Engineer: A proline in a helix of the target, an ABM domain-containing protein, sits among side chains from the framework and loops of this nanobody.

The target sequence is: MIIRSAVLEGEVPEADRAHFDRQMRETVLPAIRRYPGIRDVKLRWAAEQEAGAPPVYVVFDLHFDSLEAMHQALASEIRQEVRQQLGTIMPLFQGRVYHLVMSQDA

The starting nanobody is: EVQLVESGGGLVQPGRSLTLSCAASGFPVSTWIMGWYRQAPGKQRELVAAIFYGSTYYADSVKGRFTISRDNAKNSIYLQMNSLRPEDTALYYCAAKDIGGPKRYWGQGTQVTVSS

This is the structural model for those sequences.
């Protein structure tokens, strides 16, 4: 099992937070679910920040059977839709986005 | 070496139009989050408009009046401001960010004053 995590490290200004979170849940997440070959997607919101930990806002965990399945999904036309949905709200995000691609033991 | 140079600010009467320009160097505007912020005296800097990939964002206070655009060949962005109001008076900043990096880059700002 391959998990591709998109980590949003940072914050959204209070005035924009409700809109940002709603768009993530209601437009971005459903678009990600339409990636070909995707097994699951989990949306994990930061519940608590311990001292010394990075200030993570939200993480998307995309589950694939293999690296090949992941690359085929990311090469699909669905990726353009996902980017367009993100493009409407990512300017509101104050921070950085990075990805972790990890193999999960059975 | 990331540089942003704004221009086009000035004094205009309410109801008139103004176009701001931002020339960028050191990175491609085509793949970065590009935006316009403004800061009125005594207020916090606020995002006015942004462009990222094929999508745009506008603050509610400017929707229908302001239009952001991008010219990749000139590595520049623009803000067309129509139907200007006194509350649009502010120092306007061009801003740029690579989504993978932590830092937002700023220009020096261009003053827009809307007054009778």

How do they meet?

Analyst: All structures and outcomes here are computed predictions, so real binding may differ. With each chain numbered sequentially, that proline is the target's P91, and the binder's I33, L47 and A50 rest against it. In CDR2, F52 lies on target G87 and M90, Y53 on R83, and Y57 on L92, while S55 touches G87 and T88 and hydrogen-bonds to the backbone of Q84.

In CDR3, I99 meets target M90 and V97 and pairs backbone to backbone with V97. P102 leans on target R96, and K97 and R104 hydrogen-bond to the target backbone at G95 and F93, respectively. This design is the reference until a step outranks it.

Engineer: What does G100→V/P102→Q do in CDR3?

Analyst: It ranks far lower. In the reference, G100 grazes target R96 and V97, and P102 rests on R96. The variant has no reliable placement. Replacing both a flexible glycine and a rigid proline may reshape the loop, but their effects can't be separated.

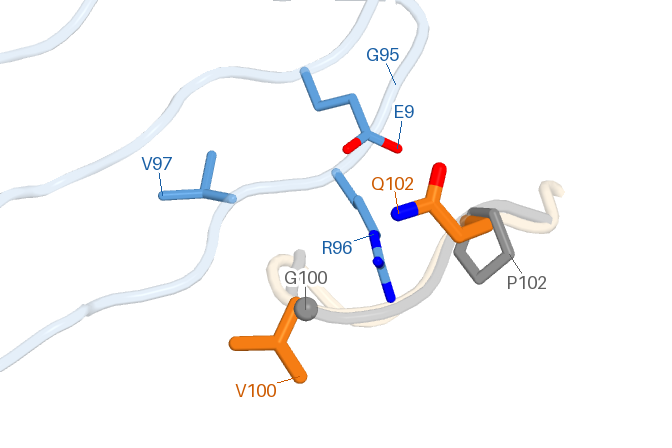
G100→V/P102→Q laid onto the reference pose, with old side chains in gray, new ones in orange, and target G95, R96 and V97 in blue. Here and below, any dashes link polar atoms that lie close in one sampled model; the text follows the consensus of the predictions, so the two can differ.

Engineer: And Y53→N/Y57→F in CDR2?

Analyst: That pair is predicted to bind much more weakly. The tyrosines lie against target R83 and L92, and no dependable pose emerges without them. Asparagine offers less packing surface and phenylalanine lacks the hydroxyl, so either could matter.

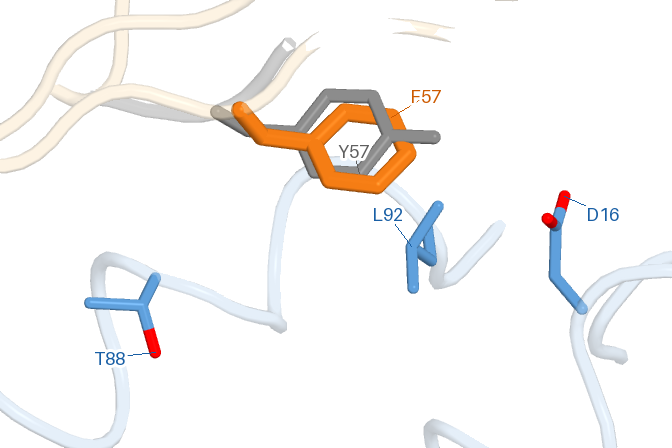
Y57→F beside target D16, T88 and L92.

Engineer: How does F52→Y/Y57→N fare?

Analyst: It ranks far below the reference, with its position uncertain. The step adds a hydroxyl to the ring covering target G87 and M90, and puts a small amide where a ring meets L92. Those nonpolar surfaces may be poor partners for the added polarity.

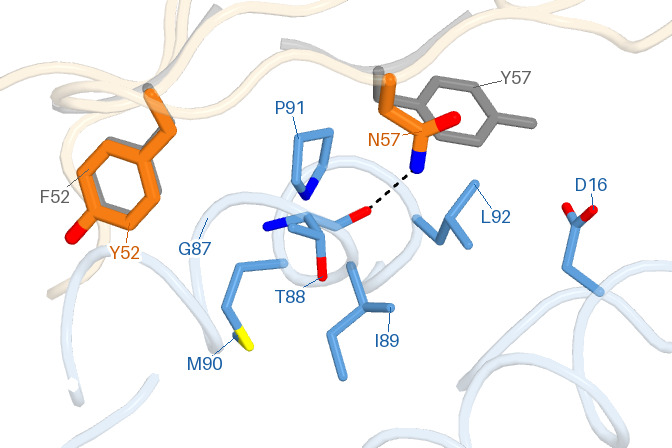
F52→Y/Y57→N with target G87, M90, P91 and L92.

Engineer: What about Y53→E/R104→K?

Analyst: Predicted binding is much weaker. The step replaces the ring on target R83 and the arginine that bonds to the backbone of F93. Glutamate could in principle pair with R83, but there is no trustworthy pose to show that, or to show which substitution is costly.

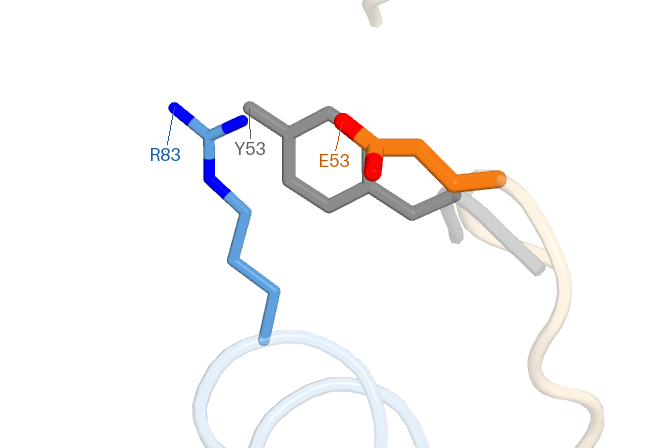
Y53→E laid onto the reference pose beside target R83.

Engineer: What happens with I99→L alone?

Analyst: It ranks about level, and the reference keeps isoleucine. Leucine retains the packing and backbone hydrogen bond with target V97 but drops the M90 contact. The backbone pairing may matter more here than where the side chain branches.

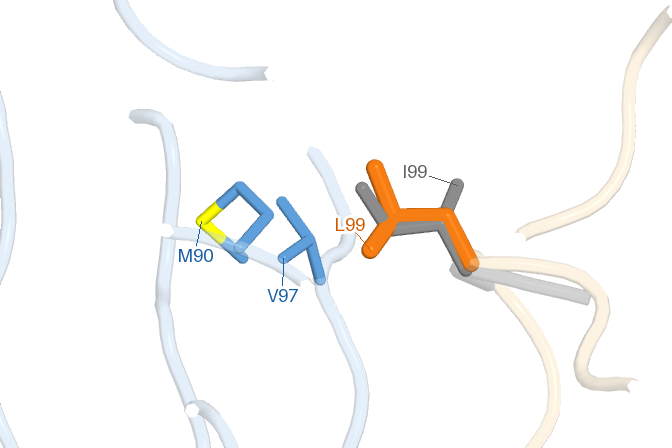
I99→L with target M90 and V97.

Engineer: And G101→S, in the same loop?

Analyst: This variant is predicted to bind more tightly and becomes the reference. Glycine and serine both only brush target G95 and R96, so the contacts don't explain the gain. Serine allows fewer backbone conformations and might steady CDR3.

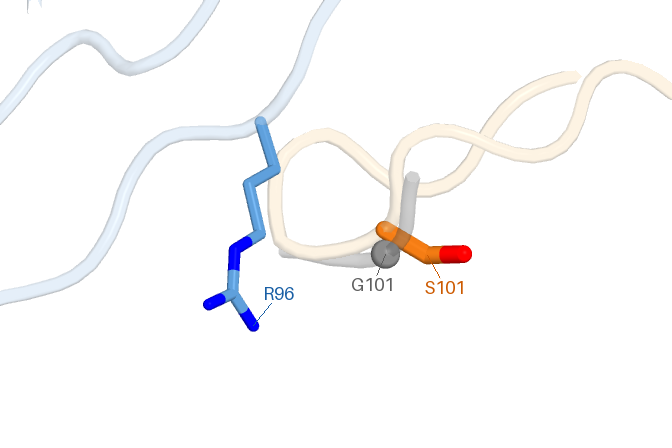
G101→S near target R96.

Engineer: With S101 carried forward, what does Y57→A/K97→D do?

Analyst: It ranks much lower and can't be placed with confidence. Alanine removes the ring that meets target L92. Aspartate is shorter than lysine and oppositely charged, and probably can't reproduce its hydrogen bond to the target's G95 backbone.

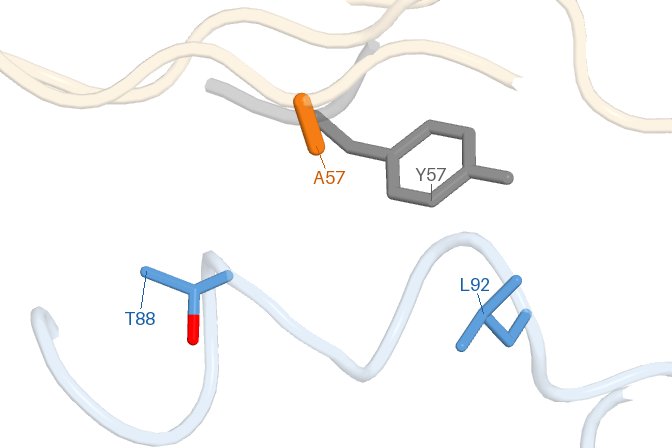
Y57→A near target T88 and L92.

Engineer: How about I33→E in CDR1?

Analyst: Binding is expected to be far weaker. In the reference, I33 sits against target P91, whereas the variant has no credible pose. Burying a charge against proline's nonpolar ring is the likely cost, and no second substitution shares the blame.

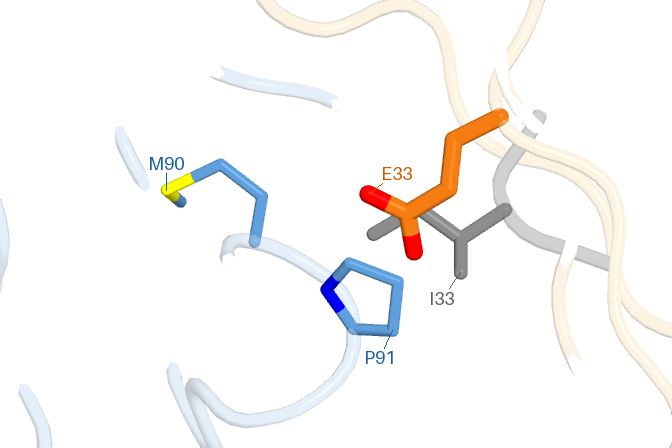
I33→E with target M90 and P91.

Engineer: What comes of A50→Y/Y57→Q?

Analyst: It ranks far lower, and its binding geometry is unresolved. A50 fits against target P91, where tyrosine may be too bulky, while glutamine brings a polar group to the position facing L92. Either could disturb the fit.

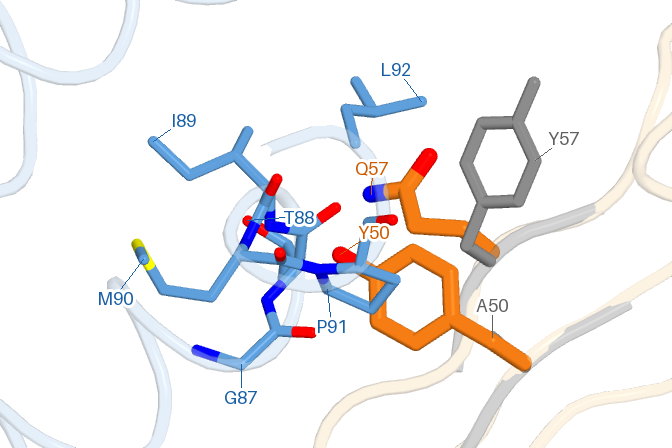
A50→Y/Y57→Q laid onto the reference pose, with target residues G87 through L92.

Engineer: And I33→Y/Y57→F?

Analyst: This pair is predicted to bind far more weakly. The original residues meet target P91 and L92, and the new contacts are unknown. Tyrosine may crowd the proline, but Y57→F also appears in an earlier low-ranking pair, so the cause stays open.

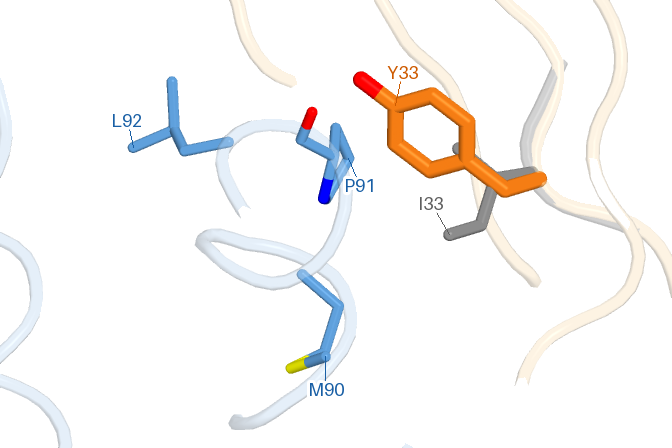
I33→Y laid onto the reference pose near target M90, P91 and L92.

Engineer: What does Y57→L/G100→S do?

Analyst: It ranks higher, and both substitutions enter the reference. Where tyrosine meets target L92, leucine reaches both P91 and L92, although binder L47 loses its contact with P91. S100, like the glycine, only skims target R96 and V97. An aliphatic fit against proline and leucine is a plausible explanation, but serine could contribute through loop shape.

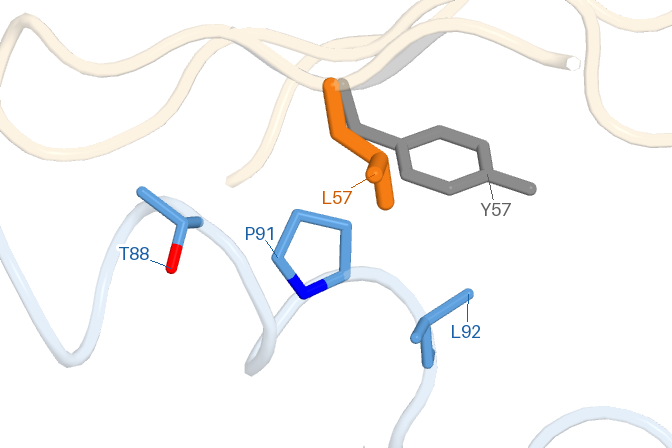
Y57→L with target T88, P91 and L92.

Engineer: From there, how does S55→R/S101→D fare?

Analyst: It ranks much lower. Arginine lies along target Q84, Q85 and T88 without serine's hydrogen bond to Q84, and D101 makes no lasting contact where serine grazes G95 and R96. The whole binder shifts. Its I33 gains target G87, and its Y37 and L47 engage P91, but F52 leaves M90, Y53 leaves R83 and L57 leaves P91. The new contacts apparently don't repay the lost CDR2 packing.

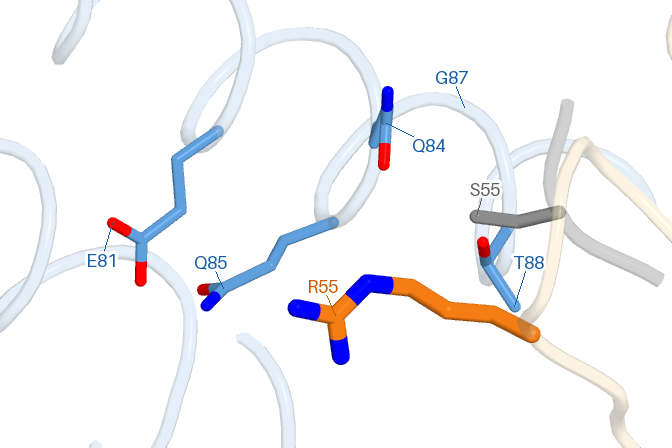
S55→R with target Q84, Q85, G87 and T88.

Engineer: What about Y53→I/L57→V?

Analyst: Modelled binding is much weaker. Isoleucine still touches target R83, but valine meets T88 instead of P91 and L92. Being hydrophobic may not be enough at position 57 without leucine's reach, though the substitution at 53 could also be costly.

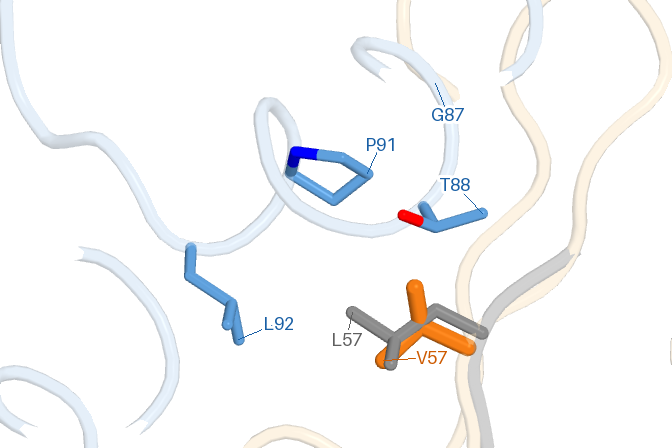
L57→V with target G87, T88, P91 and L92.

Engineer: And A50→L/P102→L?

Analyst: That ranks far lower, with no convincing pose. In the reference, A50 touches target P91, and P102 lies on G95 and R96. Leucine may overfill the first position or loosen the loop at the second.

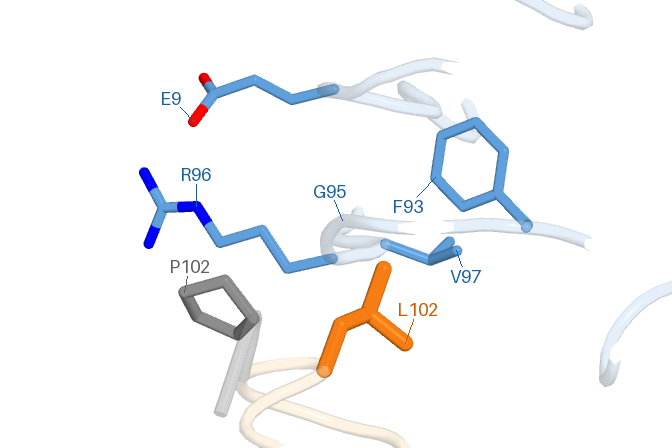
P102→L laid onto the reference pose near target F93, G95, R96 and V97.

Engineer: What does Y53→D do by itself?

Analyst: It is predicted to bind much more weakly. Tyrosine lies against target R83, whereas aspartate hardly reaches it, and binder F52 also loses G87. An opposite charge on so short a side chain seems a poor exchange for packing along the arginine.

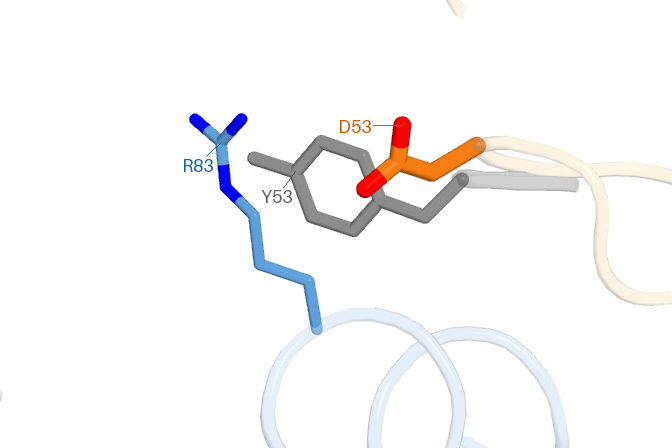
Y53→D beside target R83.

Engineer: And the combination Y53→D/P102→Y?

Analyst: It too ranks far below the reference. In a shifted pose, D53 hydrogen-bonds to target Q84 instead of resting on R83, and Y102 meets M90 and V97 instead of G95 and R96. Binder I33 gains target G87, and Y37 and L47 engage P91, but F52 loses M90, and S55 loses both G87 and its bond to Q84. The larger residue at 102 doesn't rescue the aspartate variant.

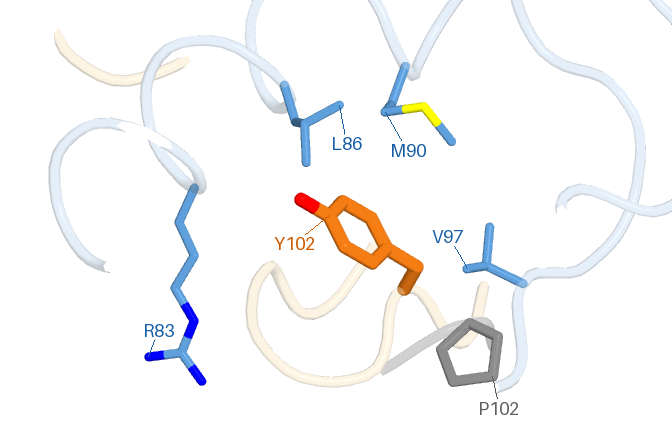
P102→Y with the old binder laid onto the new pose, beside target R83, L86, M90 and V97.

Engineer: How does Y53→Q/S55→G compare?

Analyst: Its rank is essentially unchanged, so the reference stands. Glutamine keeps the packing on target R83. Glycine gives up serine's bond to Q84 and only brushes Q84, G87 and T88, while binder P102 loses R96. In this combination, neither the ring at 53 nor that hydrogen bond appears essential.

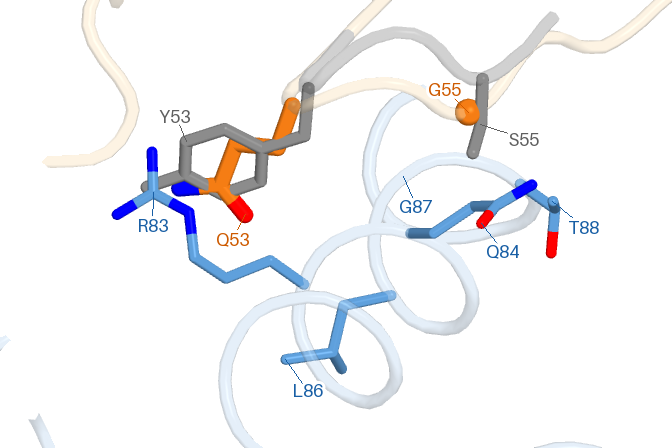
Y53→Q/S55→G with target R83, Q84, G87 and T88.

Engineer: What about F52→W/S55→G?

Analyst: It is predicted to bind more tightly and becomes the reference. Tryptophan keeps phenylalanine's contacts with target G87 and M90 and adds L86, while G55 again sits lightly by the helix without serine's hydrogen bond. Target G87 has no side chain, which plausibly lets a broad ring lie close. Glycine at 55 may help make room, so the gain belongs to the pair.

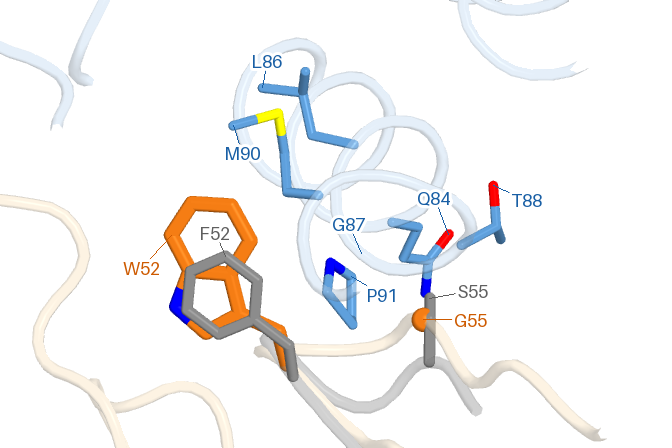
F52→W/S55→G with target Q84, L86, G87, T88 and M90.

Engineer: Which design ranks highest overall?

Analyst: The one carrying F52→W/S55→G/Y57→L/G100→S/G101→S. It ranks far higher than the start, and its interface is predicted with confidence.

Its sequence is: EVQLVESGGGLVQPGRSLTLSCAASGFPVSTWIMGWYRQAPGKQRELVAAIWYGGTLYADSVKGRFTISRDNAKNSIYLQMNSLRPEDTALYYCAAKDISSPKRYWGQGTQVTVSS

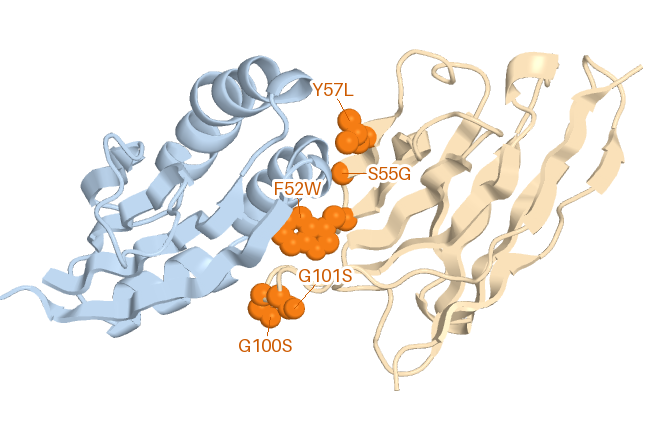
The final complex, with the target in pale blue, the binder in pale orange, and side chains that differ from the start as orange spheres.

Engineer: So what does this target want from a binder?

Analyst: The predictions favor a close nonpolar fit over the target's helical surface, with binder W52 across L86, G87 and M90, accompanied by G55, and with I33, a small A50 and L57 around P91. Position 53 appears to need a side chain that lies along target R83, as tyrosine does, or glutamine alongside G55.

Along the target strand, they favor isoleucine or leucine at 99 with its backbone paired to V97, and serine over glycine at 101. The best design also keeps K97 bonded to target G95 and P102 against G95 and R96, though neither is varied alone.

The clearest things to avoid are glutamate at 33 and aspartate at 53. Bulk at 50, arginine at 55, and short or amide side chains at 57 also look unfavorable, but that evidence comes only from paired substitutions.